# Antibody variants against a bacterial 3-hydroxyacyl-CoA dehydrogenase

A lone tryptophan sits on a strand in an otherwise largely helical site, among small residues, leucines and several arginines. The site belongs to our target, a 3-hydroxyacyl-CoA dehydrogenase from Micrococcaceae, and the sequence here may be just one domain of that protein.

Target sequence: MRALARTIAQAAVEVLAGTRPVQQLSRTLDPGCLAALQHRAALTRAHAASVQGGQSRLHRSPMVRSVHLCAVTDGVYEASLVVSEELRSRAVAMRLEGNNGAWKVTALEIG

The binder is an antibody Fv, made of a heavy and a light variable domain.

Starting design: VH: QVQLVQSGAEVKKPGASVKVSCKAFGYTFTSFFIHWVRQAPGQGLEWVGFIYPDFGTTNYAQKFQGRVTMTRDTSISTAYMELSRLRSDDTAVYYCARLHLSIEALDIWGQGTMVTVSS VL: DIQMTQSPSSVSASVGDRVTIACRASESIGNELNWYQQRPGKAPQLLIYAASKLHSGVPSRFSGSGSGTDFTLTINSLQPEDFATYYCQQAESEPLTFGGGTKLEIK

This is the structural model for those sequences.
Amino acid sequence: MRALARTIAQAAVEVLAGTRPVQQLSRTLDPGCLAALQHRAALTRAHAASVQGGQSRLHRSPMVRSVHLCAVTDGVYEASLVVSEELRSRAVAMRLEGNNGAWKVTALEIG
Amino acid sequence: QVQLVQSGAEVKKPGASVKVSCKAFGYTFTSFFIHWVRQAPGQGLEWVGFIYPDFGTTNYAQKFQGRVTMTRDTSISTAYMELSRLRSDDTAVYYCARLHLSIEALDIWGQGTMVTVSS
Amino acid sequence: DIQMTQSPSSVSASVGDRVTIACRASESIGNELNWYQQRPGKAPQLLIYAASKLHSGVPSRFSGSGSGTDFTLTINSLQPEDFATYYCQQAESEPLTFGGGTKLEIK
Repeated sequence: MRALARTIAQAAVEVLAGTRPVQQLSRTLDPGCLAALQHRAALTRAHAASVQGGQSRLHRSPMVRSVHLCAVTDGVYEASLVVSEELRSRAVAMRLEGNNGAWKVTALEIG
Repeated sequence: QVQLVQSGAEVKKPGASVKVSCKAFGYTFTSFFIHWVRQAPGQGLEWVGFIYPDFGTTNYAQKFQGRVTMTRDTSISTAYMELSRLRSDDTAVYYCARLHLSIEALDIWGQGTMVTVSS
Repeated sequence: DIQMTQSPSSVSASVGDRVTIACRASESIGNELNWYQQRPGKAPQLLIYAASKLHSGVPSRFSGSGSGTDFTLTINSLQPEDFATYYCQQAESEPLTFGGGTKLEIK
């Protein structure tokens, strides 16, 4: 579970950074989480487009620094992660729910 | 039956590249991480990196950064590891292995691919 | 990186013996410790996960214990098929790291 939580957190931060298409997470994030992430990524892109000044497009890959995983009940986990980027760190919180070996993110918060 | 089947042995010269394949059978390929682990003759196990086939997300051990590329083709349930600028100390058996998410362990291993680098 | 130190590097034993193998992590890994068996010329196979839980199909003569930094694999009443190399591996963080291995040989 920790490996999946790390991979989701990294991918979600990459979506916000504009280096990963949100649709790649469509099988792992539930529709509400996917829509919320997509809306936040669109707002970030709209703000960047309104700022004058051709900033470099080179983004470094985010790195997961820590993972804390808690089993809430059978088939439900909550994870808290710290993801570092070049200029900041982000807190990521998620809820993972399992169904017959397939796991979905049912809650996702990114700082 | 759940299994990973790797491509055959390779003999390469220093400076060349090698691409090893790992085909998955009997499970949903995109739902599990594929890790690559190598073993030099008479030596222990060394982690090379992973790919998560659904996202295509990779993570490489620092010593392989810039020389290794892991990819996949989900239409044929196959993962690939390419190692470039080969040197003699890259001579090893290269394994692919599936990470089971619930137990966080490598529960299914390929048979291994011997890569020999000699001049 | 979390370094895994495994001891002894080799052990000679007879069928029916009890053998213990130690594994030490350079920092706490909780219970995120796996054990693998590798027979000569074969791929490794999972024996134990989460320090103490037997993988499906593994005989009950294998047991694992420990937490934090110190872990032990025990084989009670060795069988001929148990003569192999054993590796510990931490699953706490990437890069995944393995112990140096313990070769169990027939006396």

All structures and binding outcomes here are computed, and only experiments could confirm them. Residues are numbered sequentially along each chain, without an antibody numbering scheme. Each mutant is made from and compared with the parent, meaning the best design so far.

1. Q: What does heavy F33S do in CDR-H1? A: Predicted binding is greatly reduced. In the parent, heavy F33 rests against target A3, L4 and T7 on the first helix. The mutant has no reliable pose to inspect, but serine is probably too small and polar to cover that patch. The parent stays.

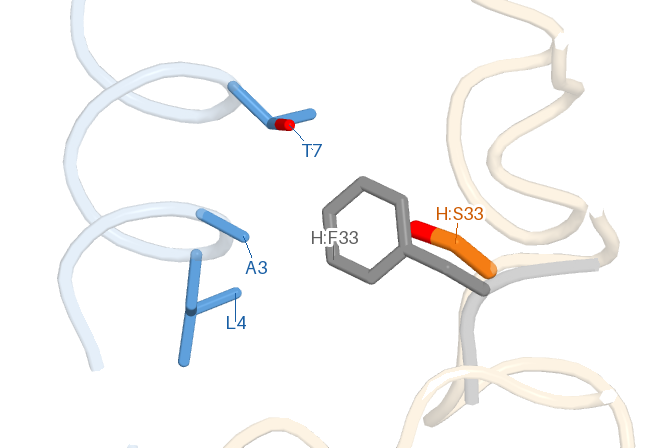
Heavy F33S beside target A3, L4 and T7, with the old side chain in gray, the new one in orange and target residues in blue. Only one of the repeated predictions is pictured each time, with dashes for its possible hydrogen bonds; the text goes by what most predictions agree on, which may be fewer bonds.

2. Q: How does heavy Y52Q fare in CDR-H2? A: This mutant is a much poorer predicted binder. Heavy Y52 lies against target L4 and T7, and with glutamine the complex cannot be placed with confidence. A flexible amide seems a poor replacement for the broad face of a ring, and tyrosine is kept.

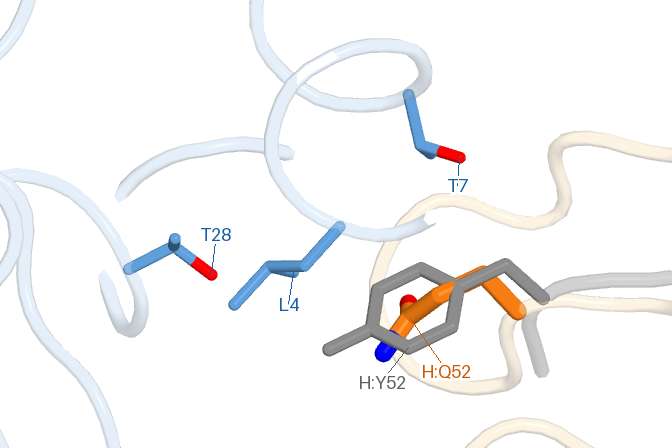
Heavy Y52Q with target L4, T7 and T28.

3. Q: What follows from light A91D in CDR-L3? A: The modelled interaction gets much weaker, so alanine stays. Light A91 has no lasting contact with the target and the mutant has no dependable pose, so contacts do not explain the result. One possibility is that a charge in a confined space disturbs the antibody's own loops.

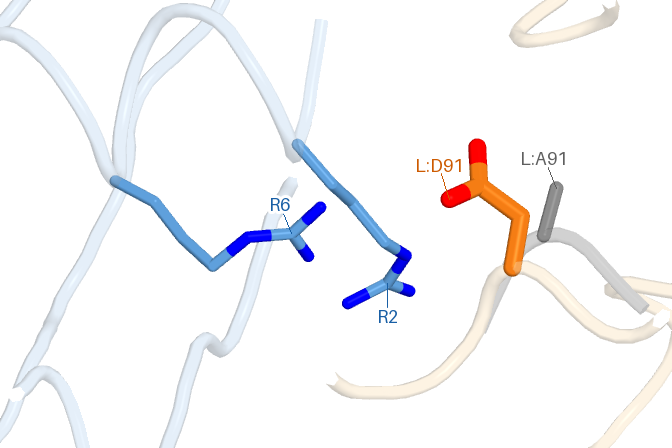
Light A91D with target R2 and R6.

4. Q: What happens with heavy F55Q in CDR-H2? A: The mutant is expected to be a far weaker binder and is set aside. Heavy F55 nestles among target T7, I8 and A11 on one helix and Q24, L25 and T28 on another, while its backbone hydrogen-bonds to target R20. Glutamine yields no reliable pose, which suggests that this groove needs a nonpolar occupant.

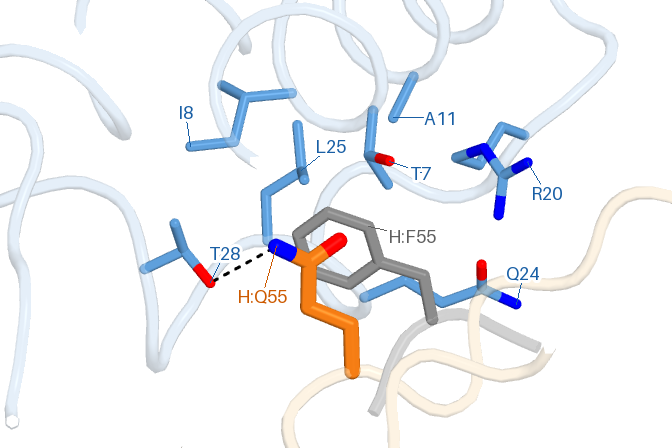
Heavy F55Q among target T7, I8, A11, R20, Q24, L25 and T28.

5. Q: What is the effect of light E32D in CDR-L1? A: Predicted binding is essentially unchanged. Light E32 only grazes target R2, whereas the shorter aspartate forms a salt bridge with it. The new pairing may gain little more than it costs to draw both charges out of water. The parent keeps glutamate.

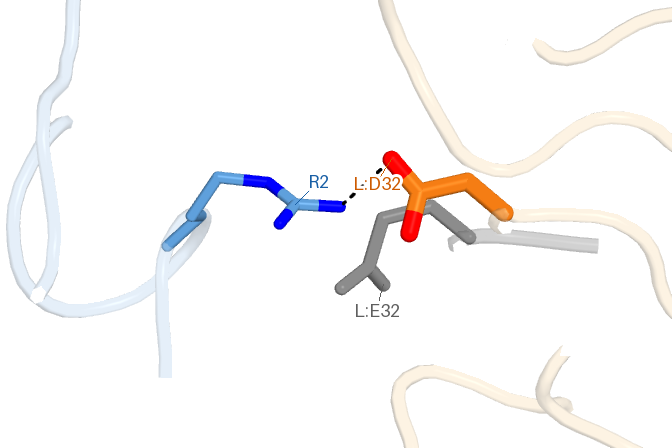
Light E32D beside target R2.

6. Q: How does heavy T57H in CDR-H2 compare with the parent? A: Predicted binding is greatly improved. Threonine touches target T7 and hydrogen-bonds to target R20, and histidine does both while also reaching target Q10. Elsewhere, the backbone of light E92 gains a hydrogen bond to target R6, and heavy F55 loses touch with target I8. The larger polar ring appears to span this polar surface better. This mutant becomes the parent.

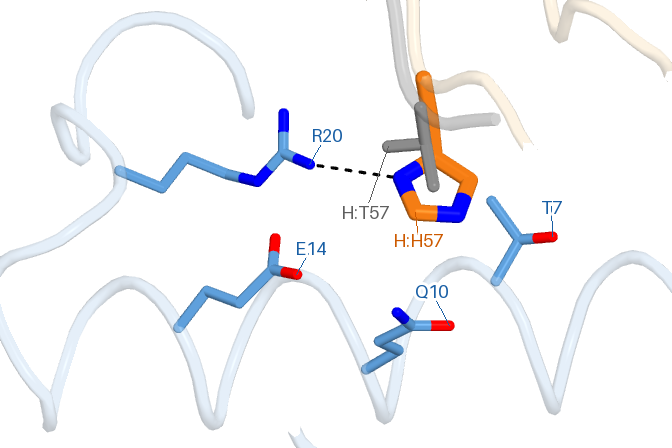
Heavy T57H with target T7, Q10, E14 and R20.

7. Q: What does heavy L101N do in CDR-H3? A: The modelled interaction gets stronger. Both residues make a backbone-to-backbone hydrogen bond with target M1, but asparagine gives up leucine's contact with target L4, while heavy D54 settles against target R27. These changes do not clearly explain the gain, though a small polar residue may suit this part of the loop. The substitution is carried forward.

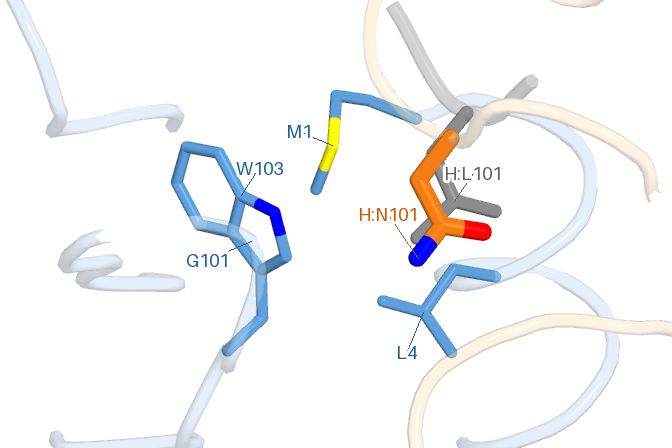
Heavy L101N with target M1, L4, G101 and W103.

8. Q: What about heavy H100N, next door? A: Predicted binding stays about the same. Neither histidine nor asparagine holds a steady contact with the target here, which fits the outcome. Heavy N101 picks up a contact with target L4 to no evident benefit, and the substitution is not kept.

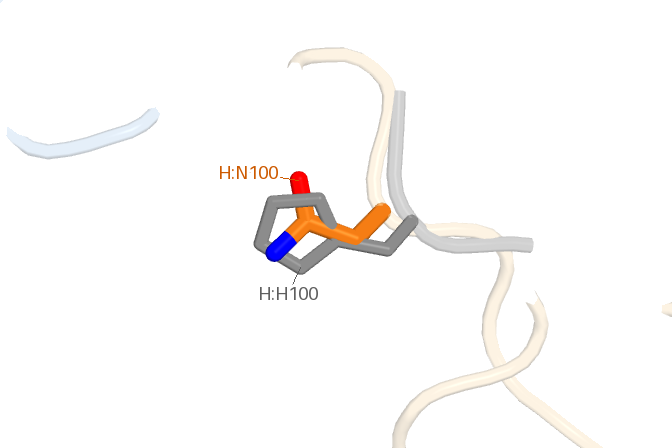
Heavy H100N, with no target residue close enough to be drawn.

9. Q: How do heavy Y52I and heavy E104L fare together? A: Predicted binding is sharply reduced. In the parent, heavy Y52 covers target L4 and T7, while heavy E104 in CDR-H3 leans on target R2 and hydrogen-bonds to the backbone of target M1, R2 and A3. The mutant has no trustworthy pose. Isoleucine lacks the flat ring and leucine's side chain cannot accept hydrogen bonds, so either could be responsible. Both are dropped.

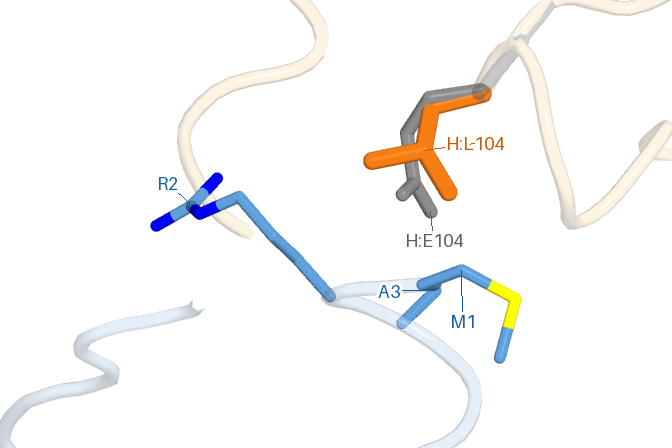
Heavy E104L laid onto the earlier design's pose, with target M1, R2 and A3.

10. Q: What comes of pairing heavy D54T in CDR-H2 with heavy L99Y in CDR-H3? A: The mutant is a better predicted binder and becomes the parent. Heavy D54 lies against target R27 and hydrogen-bonds to target T28, whereas threonine only brushes target R20, Q24 and T28. Heavy L99 grazes target A3, and tyrosine makes no steady contact.

Around them, heavy F50 gains contact with target A3, heavy F55 trades target Q24 for I8, and heavy H57 adds a hydrogen bond to the backbone of target T7. Hydrogen bonds from heavy N101 to target M1 and from heavy E104 to target R2 are lost. The gain may come from this resettling of the interface, and neither substitution can be credited alone.

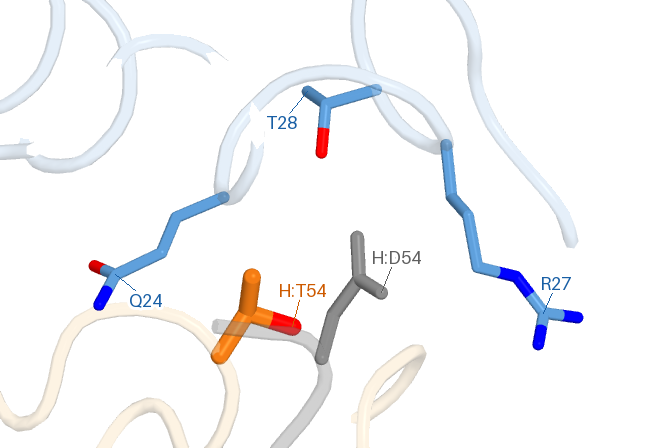
Heavy D54T with target Q24, R27 and T28.

11. Q: What does heavy H57T do in this parent? A: Predicted binding is reduced. Heavy H57 now fits against target T7, Q10 and A11, with modelled hydrogen bonds to target T7, Q10, E14 and R20. Threonine retains only a hydrogen bond to target T7, supporting the idea that reach matters here. Histidine stays.

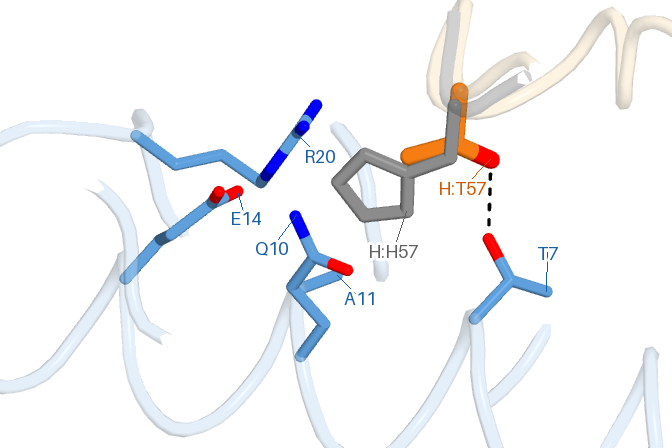
Heavy H57T with target T7, Q10, A11, E14 and R20.

12. Q: What is the effect of light E94R in CDR-L3? A: The mutant is expected to be a much weaker binder. Light E94 forms a salt bridge with target R6, and with arginine no convincing pose emerges. The likely cause is that attraction turns to repulsion on an already positive stretch of helix. Glutamate is retained.

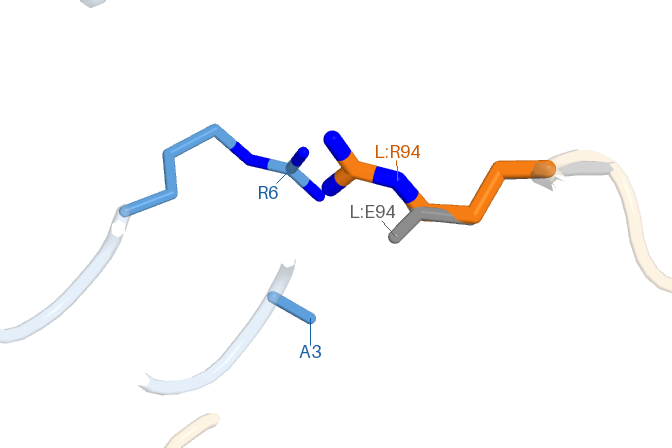
Light E94R laid onto the earlier design's pose, with target A3 and R6.

13. Q: What happens when heavy H57T comes with heavy N101I? A: The modelled interaction gets far weaker, and neither is kept. In place of histidine's hydrogen-bond network, threonine merely skims target T7, Q10 and R20. Isoleucine touches target M1 and L4 just as asparagine does, while heavy F32 loses contact with target G101. Heavy H57T alone costs less, so isoleucine seems to add to the damage, perhaps because its branched, nonpolar side chain suits the loop poorly.

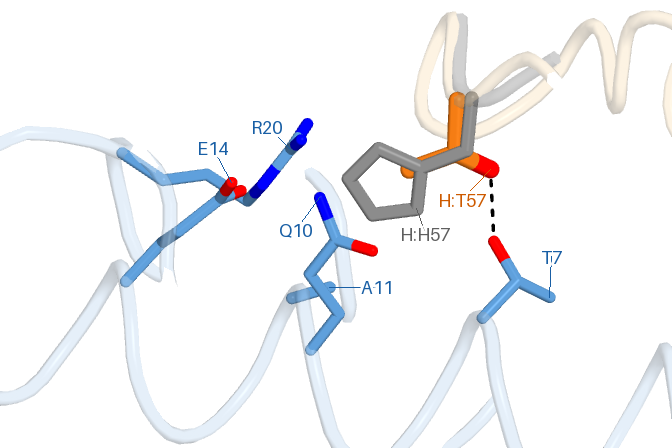
Heavy H57T beside target T7, Q10, A11, E14 and R20.

14. Q: How does heavy F55L fare? A: It is a poorer predicted binder, so phenylalanine stays. Leucine preserves the contacts with target T7, I8, A11 and L25 and the backbone hydrogen bond to target R20. It no longer presses against target R20 or T28, however, and heavy F33 loses target T7. Leucine apparently suits the groove better than glutamine but fills less of it than the ring does.

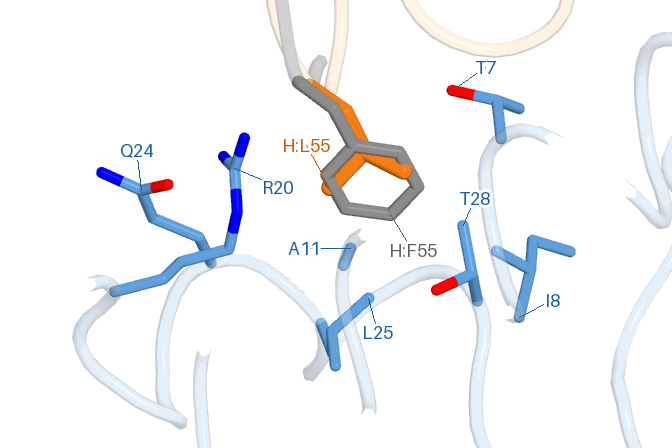
Heavy F55L among target T7, I8, A11, R20, Q24, L25 and T28.

15. Q: What do heavy N101D and heavy S102P do together in CDR-H3? A: Predicted binding is reduced. Aspartate keeps asparagine's contacts with target M1 and L4. Proline rests against target W103 where serine makes a hydrogen bond, and heavy F50 loses target A3. The missing bond, the added charge or a stiffer loop could each contribute. The parent stays.

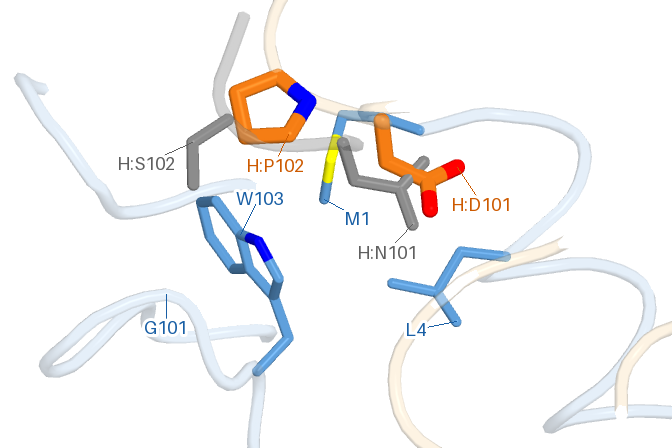
Heavy N101D and heavy S102P with target M1, L4, G101 and W103.

16. Q: How does heavy T54N with heavy S102I compare? A: The modelled interaction gets weaker, and neither is carried forward. Where threonine makes only glancing contacts, asparagine hydrogen-bonds to target T28 and the backbone of target Q24. Isoleucine exchanges serine's hydrogen bond to target W103 for packing against target G101 and W103, and heavy F32 loses target G101. Both mutants that remove heavy S102 fare worse, hinting that its hydrogen bond matters, although neither isolates it.

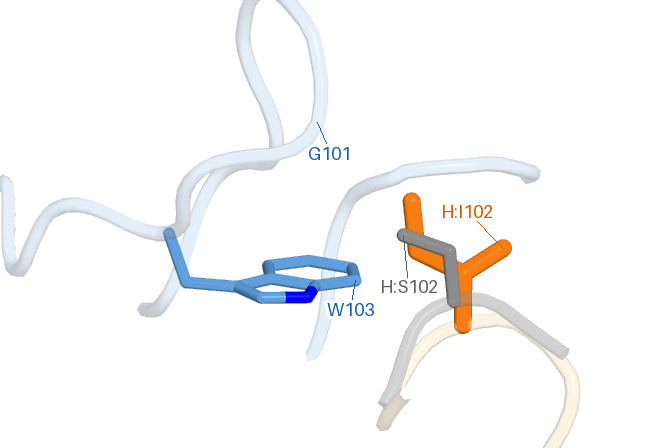
Heavy S102I with target G101 and W103.

The best design overall is mutant 10, which differs from the start by heavy D54T, T57H, L99Y and L101N. It is a far better predicted binder than the starting design, and its interface is modelled with confidence.

Final design: VH: QVQLVQSGAEVKKPGASVKVSCKAFGYTFTSFFIHWVRQAPGQGLEWVGFIYPTFGHTNYAQKFQGRVTMTRDTSISTAYMELSRLRSDDTAVYYCARYHNSIEALDIWGQGTMVTVSS VL: DIQMTQSPSSVSASVGDRVTIACRASESIGNELNWYQQRPGKAPQLLIYAASKLHSGVPSRFSGSGSGTDFTLTINSLQPEDFATYYCQQAESEPLTFGGGTKLEIK

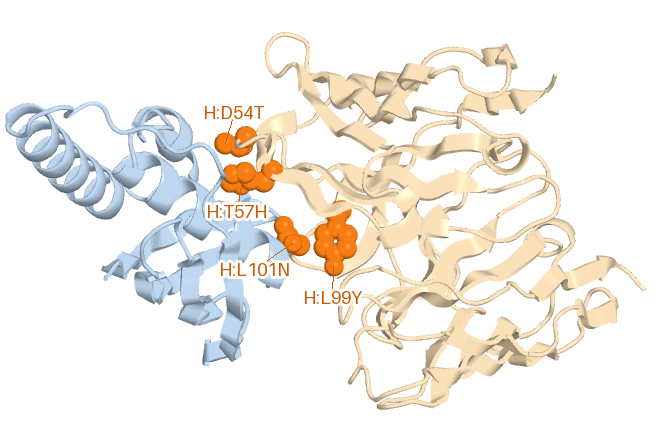
The whole final complex, with the target in pale blue, the binder in pale orange and the side chains that differ from the start as orange spheres.

The predictions favor an aromatic core against the target's first helix: heavy F33 and Y52 around target L4 and T7, and heavy F55 in the groove between helices. Beside that core, they favor histidine at heavy 57, a polar ring able to reach target Q10, E14 and R20. Acidic residues suit the target's arginines, with light E94 facing target R6 and light E92, which is never varied, facing target R2.

In CDR-H3, the predictions prefer asparagine to leucine at heavy 101. More tentatively, they favor hydrogen-bonding side chains at heavy 102, for target W103, and at heavy 104, for the backbone at the target's N-terminus. Heavy T54 and Y99 are supported only as a pair.

The changes to avoid, by these predictions, are trading the core rings for smaller or more polar side chains, returning heavy 57 to threonine, reversing the charge at light 94 and placing aspartate at light 91. An extra salt bridge or hydrogen bond outside the core does not by itself mean stronger predicted binding.